Target, an ABM domain-containing protein from Rhodobacterales: MFVVTVTFTLKPGKRSAFLPLMVENASTSLRGEPGCQQFDVCLGDDPETVFLYEVYDDSMAFSAHLESAHFQSFDTAVADMIATKVVHQYSEVIR

Starting binder, a nanobody: QVQLQESGGGLVQSGGSLRLSCAASRNILSFNSIGWYRQAPGNQRELVASILSNGSTKYVDSVKGRFTISRDIAENTVYLQMNSLNPEDTAVYYCKGYEIVGGELDYYWGKGTQVTVSS

The two are predicted to dock like this:
């Protein structure tokens, strides 16, 4: 079990353009990547913050996600909408 | 500044072999992954093979059994051995690495090396 978290801080006014693209990437990953177990797009009170909670089989499955055509298309499409992006990886999960 | 430098491209006859090298300016184990991509004219870059820092490898289906990714940690070099080449393998081959450090995901690309397979 390999967990990835992503926190996007968006440029002002970009959430309405960003969110459909992010949701499409998440749904494509769940549907098309055997090693993607969970991909949540989380919204809080801050309109400029989008949080991702991603679960993969292992680090190879996460690398496969980053190497996929749908991720590369998404990443290119949203590049100008993002102020910051923070990625954390967790290889040990305690329940 | 991290640099990736490809070499080993060239002209080869169908059925032939080439070995590409990707020399890194830093310890290759510091990358989460290093891989080979290729781009034929008019197409987007596509993954060919990748190797993770733990040694795990991945290949696109069209090259399985013909291409082998490997590394020499002491030389900070990743290799792509390409056997049984056919004209469809003609492309510019790029080395790409990524790393996640302090929450920051960064990508690094080489300049590319041409591979041309004649019939």
């Amino acid at each position: 079990m390999f967990v990835v978290t992503v926190t996007f801080t968006l440029k002002p006014g970009k959430r309405s353009a960003f969110l459909p693209l992010m949701v499409e990437n998440a749904s494509t990953s769940l549907r098309g990547e055997p090693g993607c177990q969970q991909f949540d797009v989380c919204l809080g009170d801050d309109p400029e913050t989008v949080f991702l909670y991603e679960v993969y089989d292992d680090s190879m499955a996460f690398s496969a996600h980053l190497e996929s055509a749908h991720f590369q298309s998404f990443d290119t499409a949203v590049a100008d909408m993002i102020a910051t992006k923070v990625v954390h990886q967790y290889s040990e999960v305690i329940r | 500044q991290v640099q990736l430098q490809e070499s080993g491209g060239g002209l080869v006859q169908s059925g032939g072999s080439l070995r590409l090298s990707c020399a890194a300016s830093r310890n290759i184990l510091s990358f989460n992954s290093i891989g080979w991509y290729r781009q034929a004219p008019g197409n987007q870059r596509e993954l060919v093979a990748s190797i993770l820092s733990n040694g795990s490898t991945k290949y696109v289906d069209s090259v399985k059994g013909r291409f082998t990714i490997s590394r020499d940690i002491a030389e900070n070099t990743v290799y792509l051995q390409m056997n049984s080449l056919n004209p469809e393998d003609t492309a510019v081959y790029y080395c790409k690495g990524y790393e996640i450090v302090g929450g920051e995901l960064d990508y690094y690309w080489g300049k590319g090396t041409q591979v041309t397979v004649s019939s």

The site combined a helical stretch of the target, from S59 to D75, with a strand running from K85 to Q89. The binder's CDR2 faced the helical part, while its CDR3 reached across to the strand. Numbering is sequential along each chain, with no antibody scheme applied. Every structure and effect described here came from computer prediction, and none was measured. Each design was built on the best one so far, the incumbent, and compared with it.

The first design combined L52Q and E104R. The binder's L52, in CDR2, rested against the target's S59 and M60, while E104, in CDR3, had no lasting contact. Introducing the pair raised predicted affinity, and this became the incumbent. Q52 stayed against M60 and hydrogen-bonded to S59, and the binder's S56 also settled onto M60. An amide plausibly suits this partly polar patch better than leucine. R104 found no steady partner, though its change of charge may have contributed.

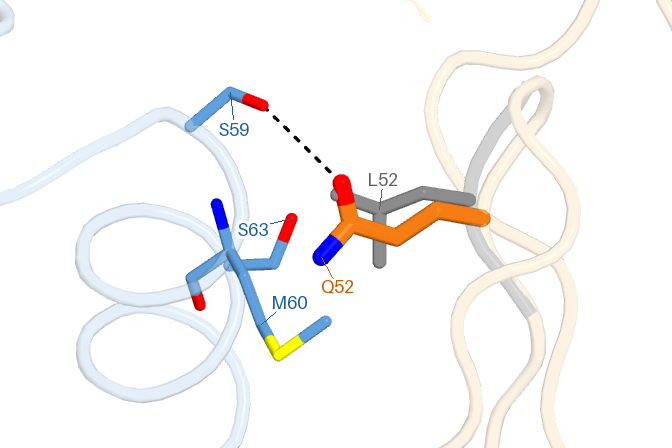
L52Q beside the target's S59, M60 and S63, with the old side chain gray, the new one orange and target residues blue. In every panel, a dashed line is a polar contact in that particular model; the text goes by what most predictions agree on, which may be fewer bonds.

Next came Y98R and Y107Q, both in CDR3. Y98 hydrogen-bonded to the target's S63 and leaned on L66, whereas Y107 only grazed L66, F71 and D75. The mutations yielded a binder predicted to grip far less firmly than the incumbent. It could not be placed reliably on the target, perhaps because flexible polar chains had replaced aromatic rings near hydrophobic residues.

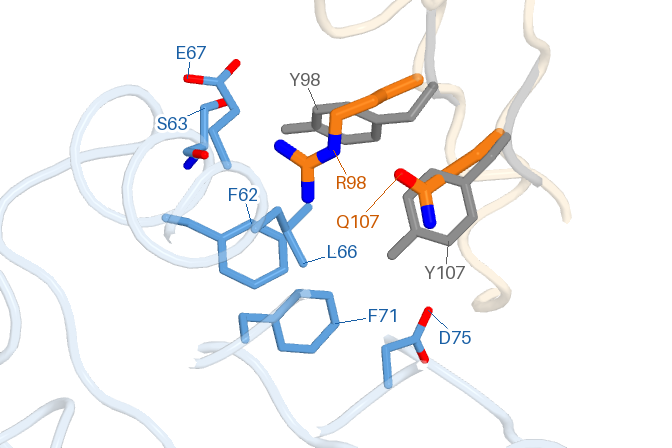
Y98R and Y107Q laid onto the earlier pose, near the target's S63, L66, F71 and D75.

S33G in CDR1 and S50D in CDR2 replaced serines that each hydrogen-bonded to the target's E67. Together they weakened predicted binding. The binder shifted: G33 lost steady contact, D50 bonded to the target's S59 instead, and framework L47 moved from E67 to M60. Removing one hydroxyl and turning the other into a negative charge probably made a poor home for the glutamate.

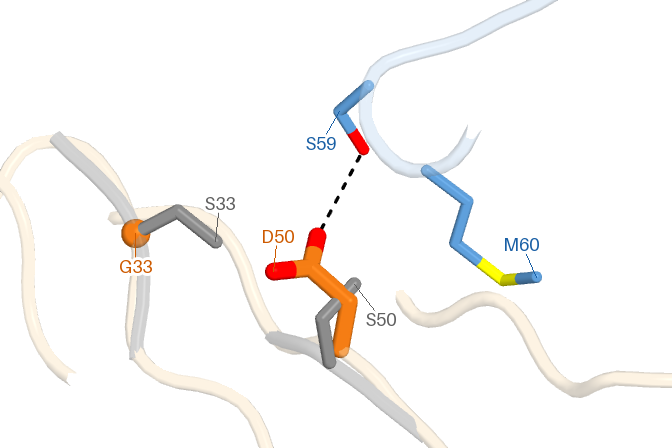
S50D and S33G with the target's S59 and M60, the old binder laid onto the new pose.

Another design paired Y98F with I100L. Y98 met the target's S63 and L66, and I100, also in CDR3, nestled against F62, V87 and Q89. Introducing these conservative mutations sharply lowered predicted affinity and left no dependable pose. Phenylalanine lacks tyrosine's hydroxyl and leucine branches differently from isoleucine, so either could have been responsible.

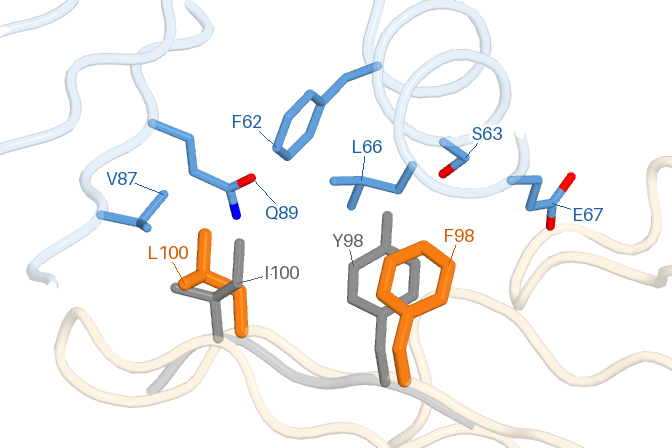
Y98F and I100L among the target's F62, S63, L66, V87 and Q89.

Y98F was then combined with Q52R, which replaced the glutamine touching the target's S59 and M60. The resulting binder was expected to hold on much less firmly, and its position was uncertain. Recurrence cast suspicion on the loss of Y98's bond to S63, but the long, charged arginine may also have fitted badly.

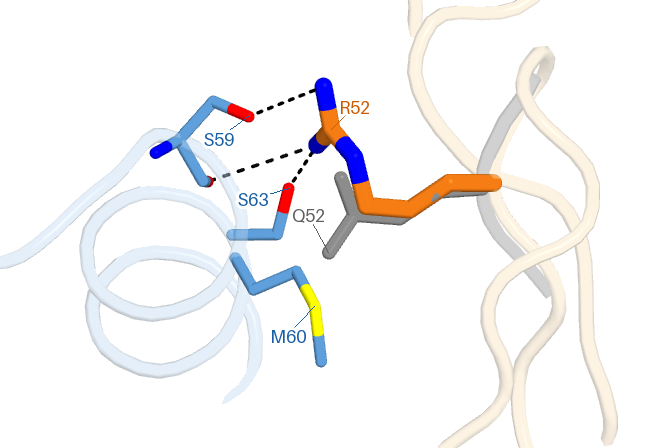
Q52R next to the target's S59, M60 and S63.

Y98R on its own exchanged the tyrosine lying against the target's S63 and L66. It greatly weakened modelled binding, again without a trustworthy pose. This mutation was therefore sufficient for a large loss. Arginine can donate hydrogen bonds, but presumably could not match a rigid ring that covered L66 while presenting a hydroxyl to S63.

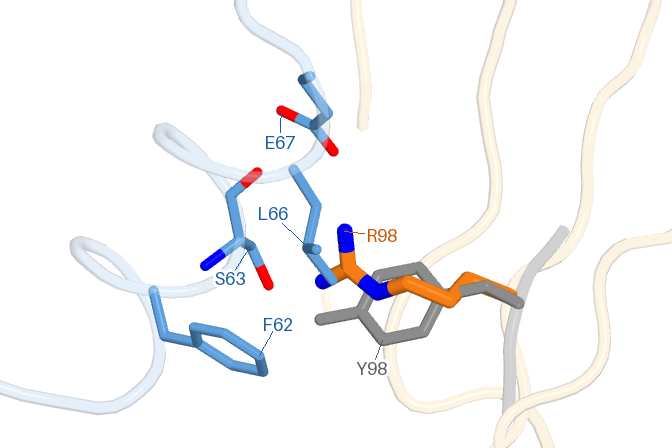
Y98R laid onto the earlier pose, beside the target's F62, S63, L66 and E67.

Y107N, also alone, changed the tyrosine that merely brushed the target's L66, F71 and D75. Introducing it lowered predicted affinity steeply, and no clear binding arrangement emerged. Such faint contacts did not explain the result. The ring may have supported the shape of CDR3, a job that neither asparagine nor the earlier glutamine would easily take over.

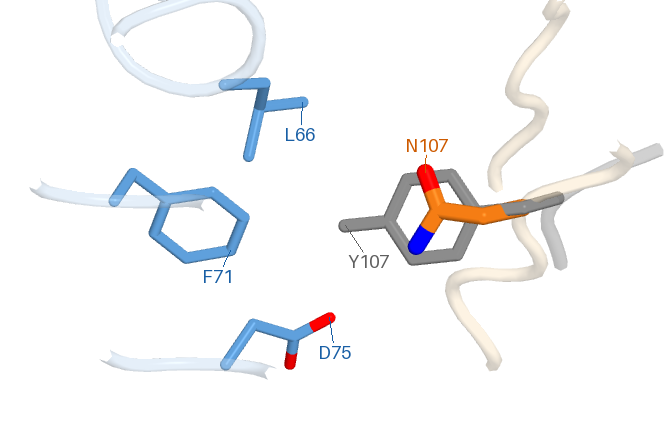
Y107N near the target's L66, F71 and D75.

S33V and Y98D altered the binder's hydrogen-bond partners for the target's E67 and S63, respectively. They yielded a far looser predicted grip, with no reliable placement. Valine has no hydroxyl to offer E67, and aspartate would put a negative charge near both that glutamate and the hydrophobic L66. Their shares of the loss could not be separated.

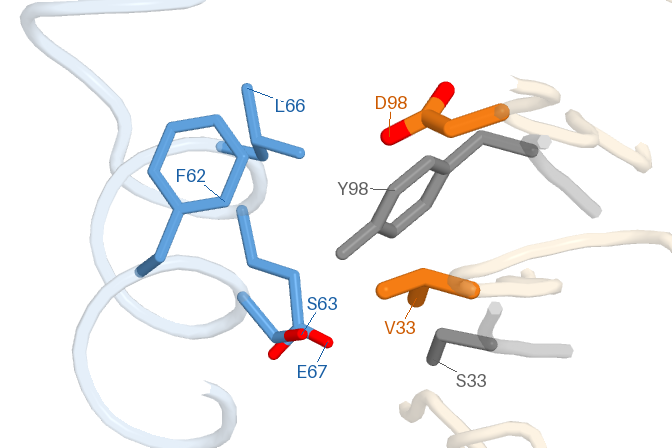
Y98D and S33V with the target's F62, S63, L66 and E67.

Q52Y and K58I both lay in CDR2, where Q52 touched the target's S59 and M60 and K58 only skimmed A64 and E67. The pair weakened predicted binding. Y52 lay against M60 and S63 without the bond to S59, and I58 hardly reached E67. A polar contact had apparently been traded for bulk with little in return.

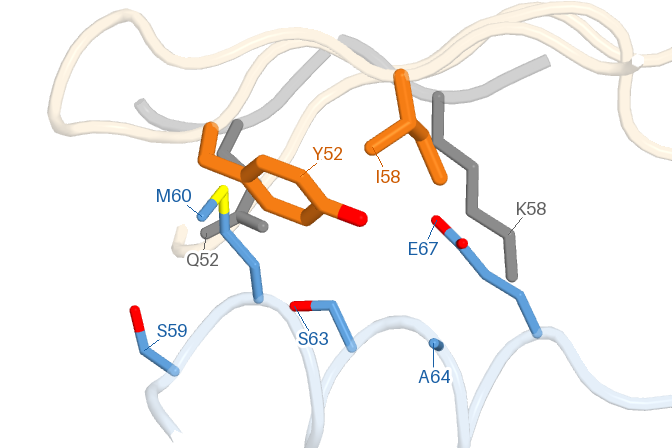
Q52Y and K58I facing the target's S59, M60, S63, A64 and E67.

K58R changed only that lysine, with its tenuous contacts to the target's A64 and E67. Introducing it raised predicted affinity, making this design the incumbent. R58 stretched along M60 and A64 and formed a salt bridge with E67. The gain could have come from the packing, the charge pairing or both.

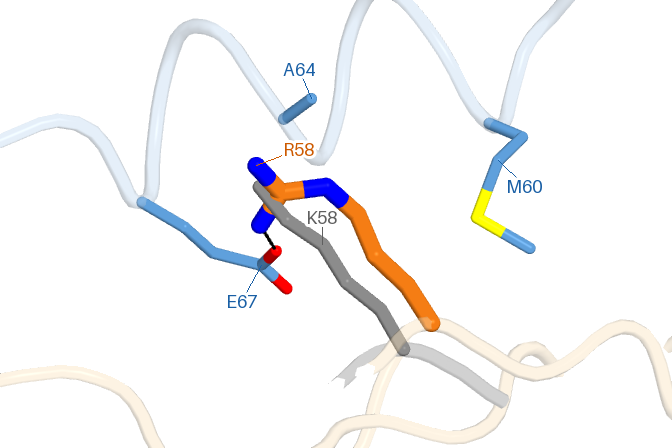
K58R alongside the target's M60, A64 and E67.

The next design carried S56G and I100T. S56, in CDR2, touched the target's M60, and I100 sat against F62, V87 and Q89. This binder was predicted to grip much less firmly than the incumbent. T100 hydrogen-bonded to Q89 but let go of F62 and V87, and both G56 and R58 lost M60. Although the binder's L105 picked up F62, the new contacts seemingly could not repay the lost hydrophobic packing.

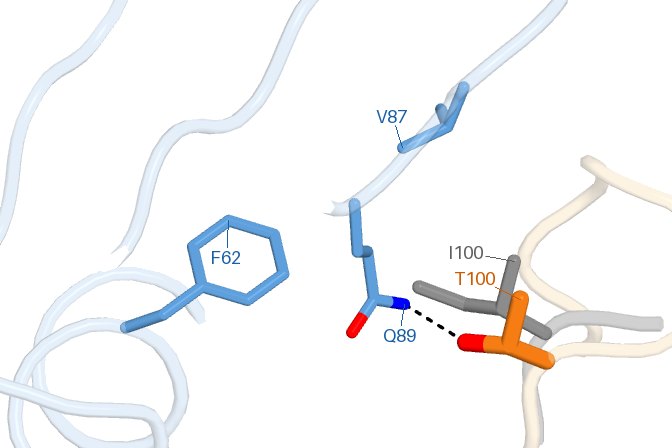
I100T against the target's F62, V87 and Q89.

Q52S and R58M followed. In the incumbent, Q52 hydrogen-bonded to the target's S59 and S63 and touched M60, while R58 covered M60 and A64 and paired with E67. The mutations weakened computed binding. M58 kept the packing without the salt bridge, and S52 scarcely reached M60. Serine was probably too short to replace glutamine, though the lost charge could also have mattered.

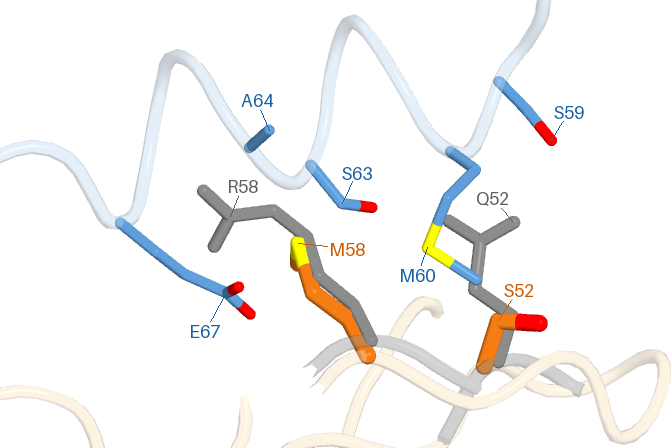
R58M and Q52S opposite the target's S59, M60, S63, A64 and E67.

S53N and R58I changed a CDR2 serine with no steady contact and the arginine that met the target's M60, A64 and E67. Introducing them raised predicted affinity, and this design took over as incumbent. I58 fitted against M60, S63 and A64, while N53 remained without a regular partner. An indirect contribution from N53 was possible, but the salt bridge was evidently dispensable here. Isoleucine's earlier loss at 58 may thus have reflected the accompanying Q52Y.

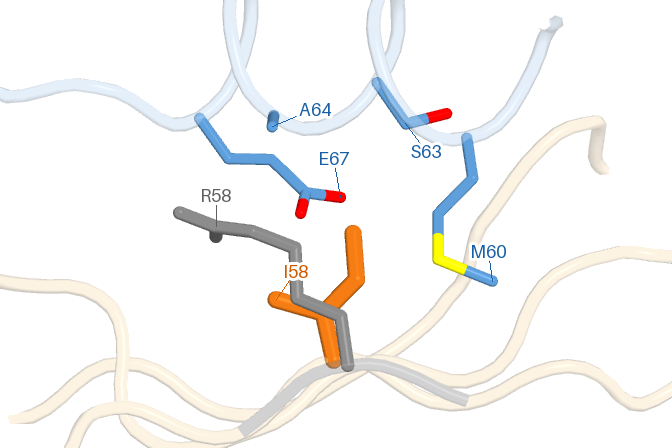
R58I with the target's M60, S63, A64 and E67.

Y98N and L105P returned to CDR3, where Y98 engaged the target's S63 and L66, and L105 lay across L66 and V87. They yielded a binder with a far weaker predicted hold and no convincing pose. Both mutations likely stripped cover from L66, and proline may also have bent the loop away from the strand.

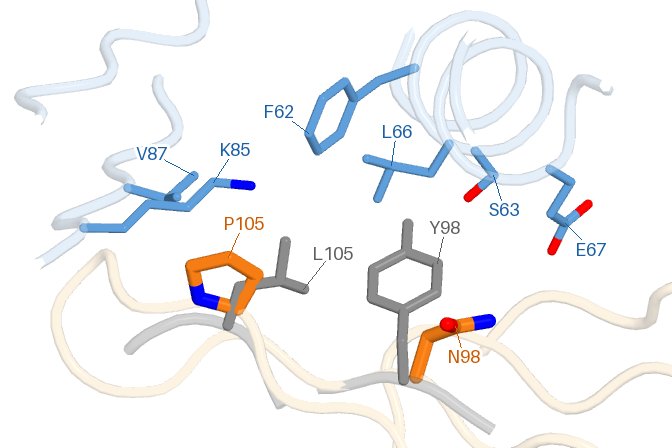
L105P and Y98N laid onto the earlier pose, near the target's S63, L66, K85 and V87.

Q52Y was then paired with I58V. Q52 hydrogen-bonded to the target's S63, and I58 contacted M60, S63 and A64. The combination greatly weakened predicted binding. Y52 pressed on M60 and S63 and bonded to E67, but the binder's S33 lost its own bond to E67, and V58 retained only a glancing touch there. As before, a tyrosine at 52 came with poor packing at 58, suggesting that the ring intruded, though valine's smaller size may have added to it.

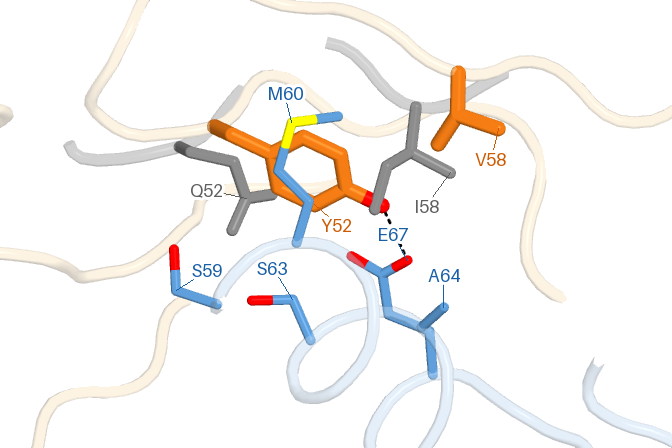
Q52Y and I58V by the target's S59, M60, S63, A64 and E67.

S50T and G103A each added a methyl group. S50 hydrogen-bonded to the target's E67, and G103, in CDR3, made a backbone-to-backbone hydrogen bond with V87. Introducing both lowered predicted affinity drastically and left the pose unresolved. Threonine may have crowded the glutamate, or alanine may have disfavored a backbone shape that glycine adopts easily.

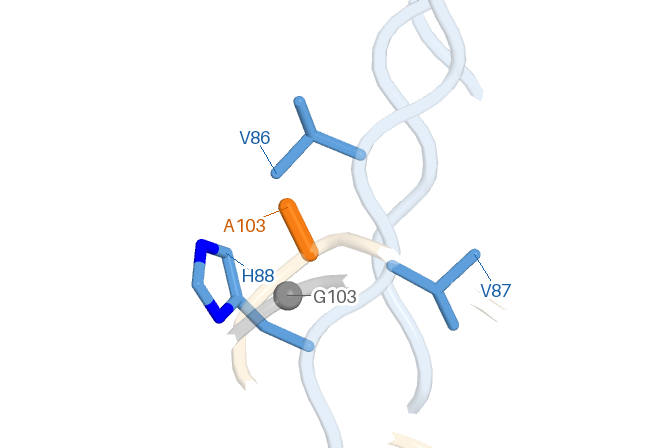
G103A laid onto the earlier pose, beside the target's V86, V87 and H88.

The best design overall carried L52Q, S53N, K58I (by way of arginine) and E104R. It was predicted to bind far better than the start, with a confidently modelled interface.

Final sequence: QVQLQESGGGLVQSGGSLRLSCAASRNILSFNSIGWYRQAPGNQRELVASIQNNGSTIYVDSVKGRFTISRDIAENTVYLQMNSLNPEDTAVYYCKGYEIVGGRLDYYWGKGTQVTVSS

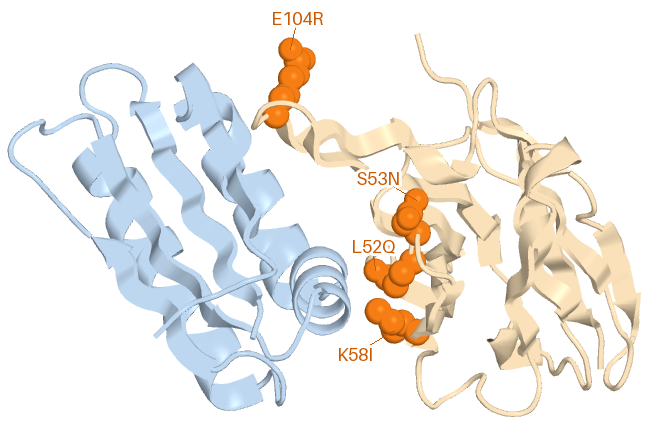
The final complex, with the target pale blue, the binder pale orange and side chains that differ from the start as orange spheres.

The predictions favor a binder that covers the target's hydrophobic residues while supplying well-placed hydrogen bonds. In CDR3, that means tyrosine at 98 for S63 and L66, isoleucine at 100 for F62 and V87, leucine at 105 for L66 and V87, and glycine at 103 against the strand. Tyrosine at 107 is also worth keeping despite its faint contacts. The target's E67 is best served by small hydroxyl side chains at binder positions 33 and 50, flanked by framework Y37 and L47. In CDR2, the predictions prefer glutamine at 52 and a side chain at 58 that reaches M60 and A64, such as isoleucine or arginine.

The clearest mutations to avoid are Y98R and Y107N, each predicted to be very damaging alone. The other warnings come from paired mutations and are less certain: any other replacement of Y98, an acid at 50, a much bulkier or shorter residue at 52, a polar one at 100, and changes that restrict the backbone at 103 or 105.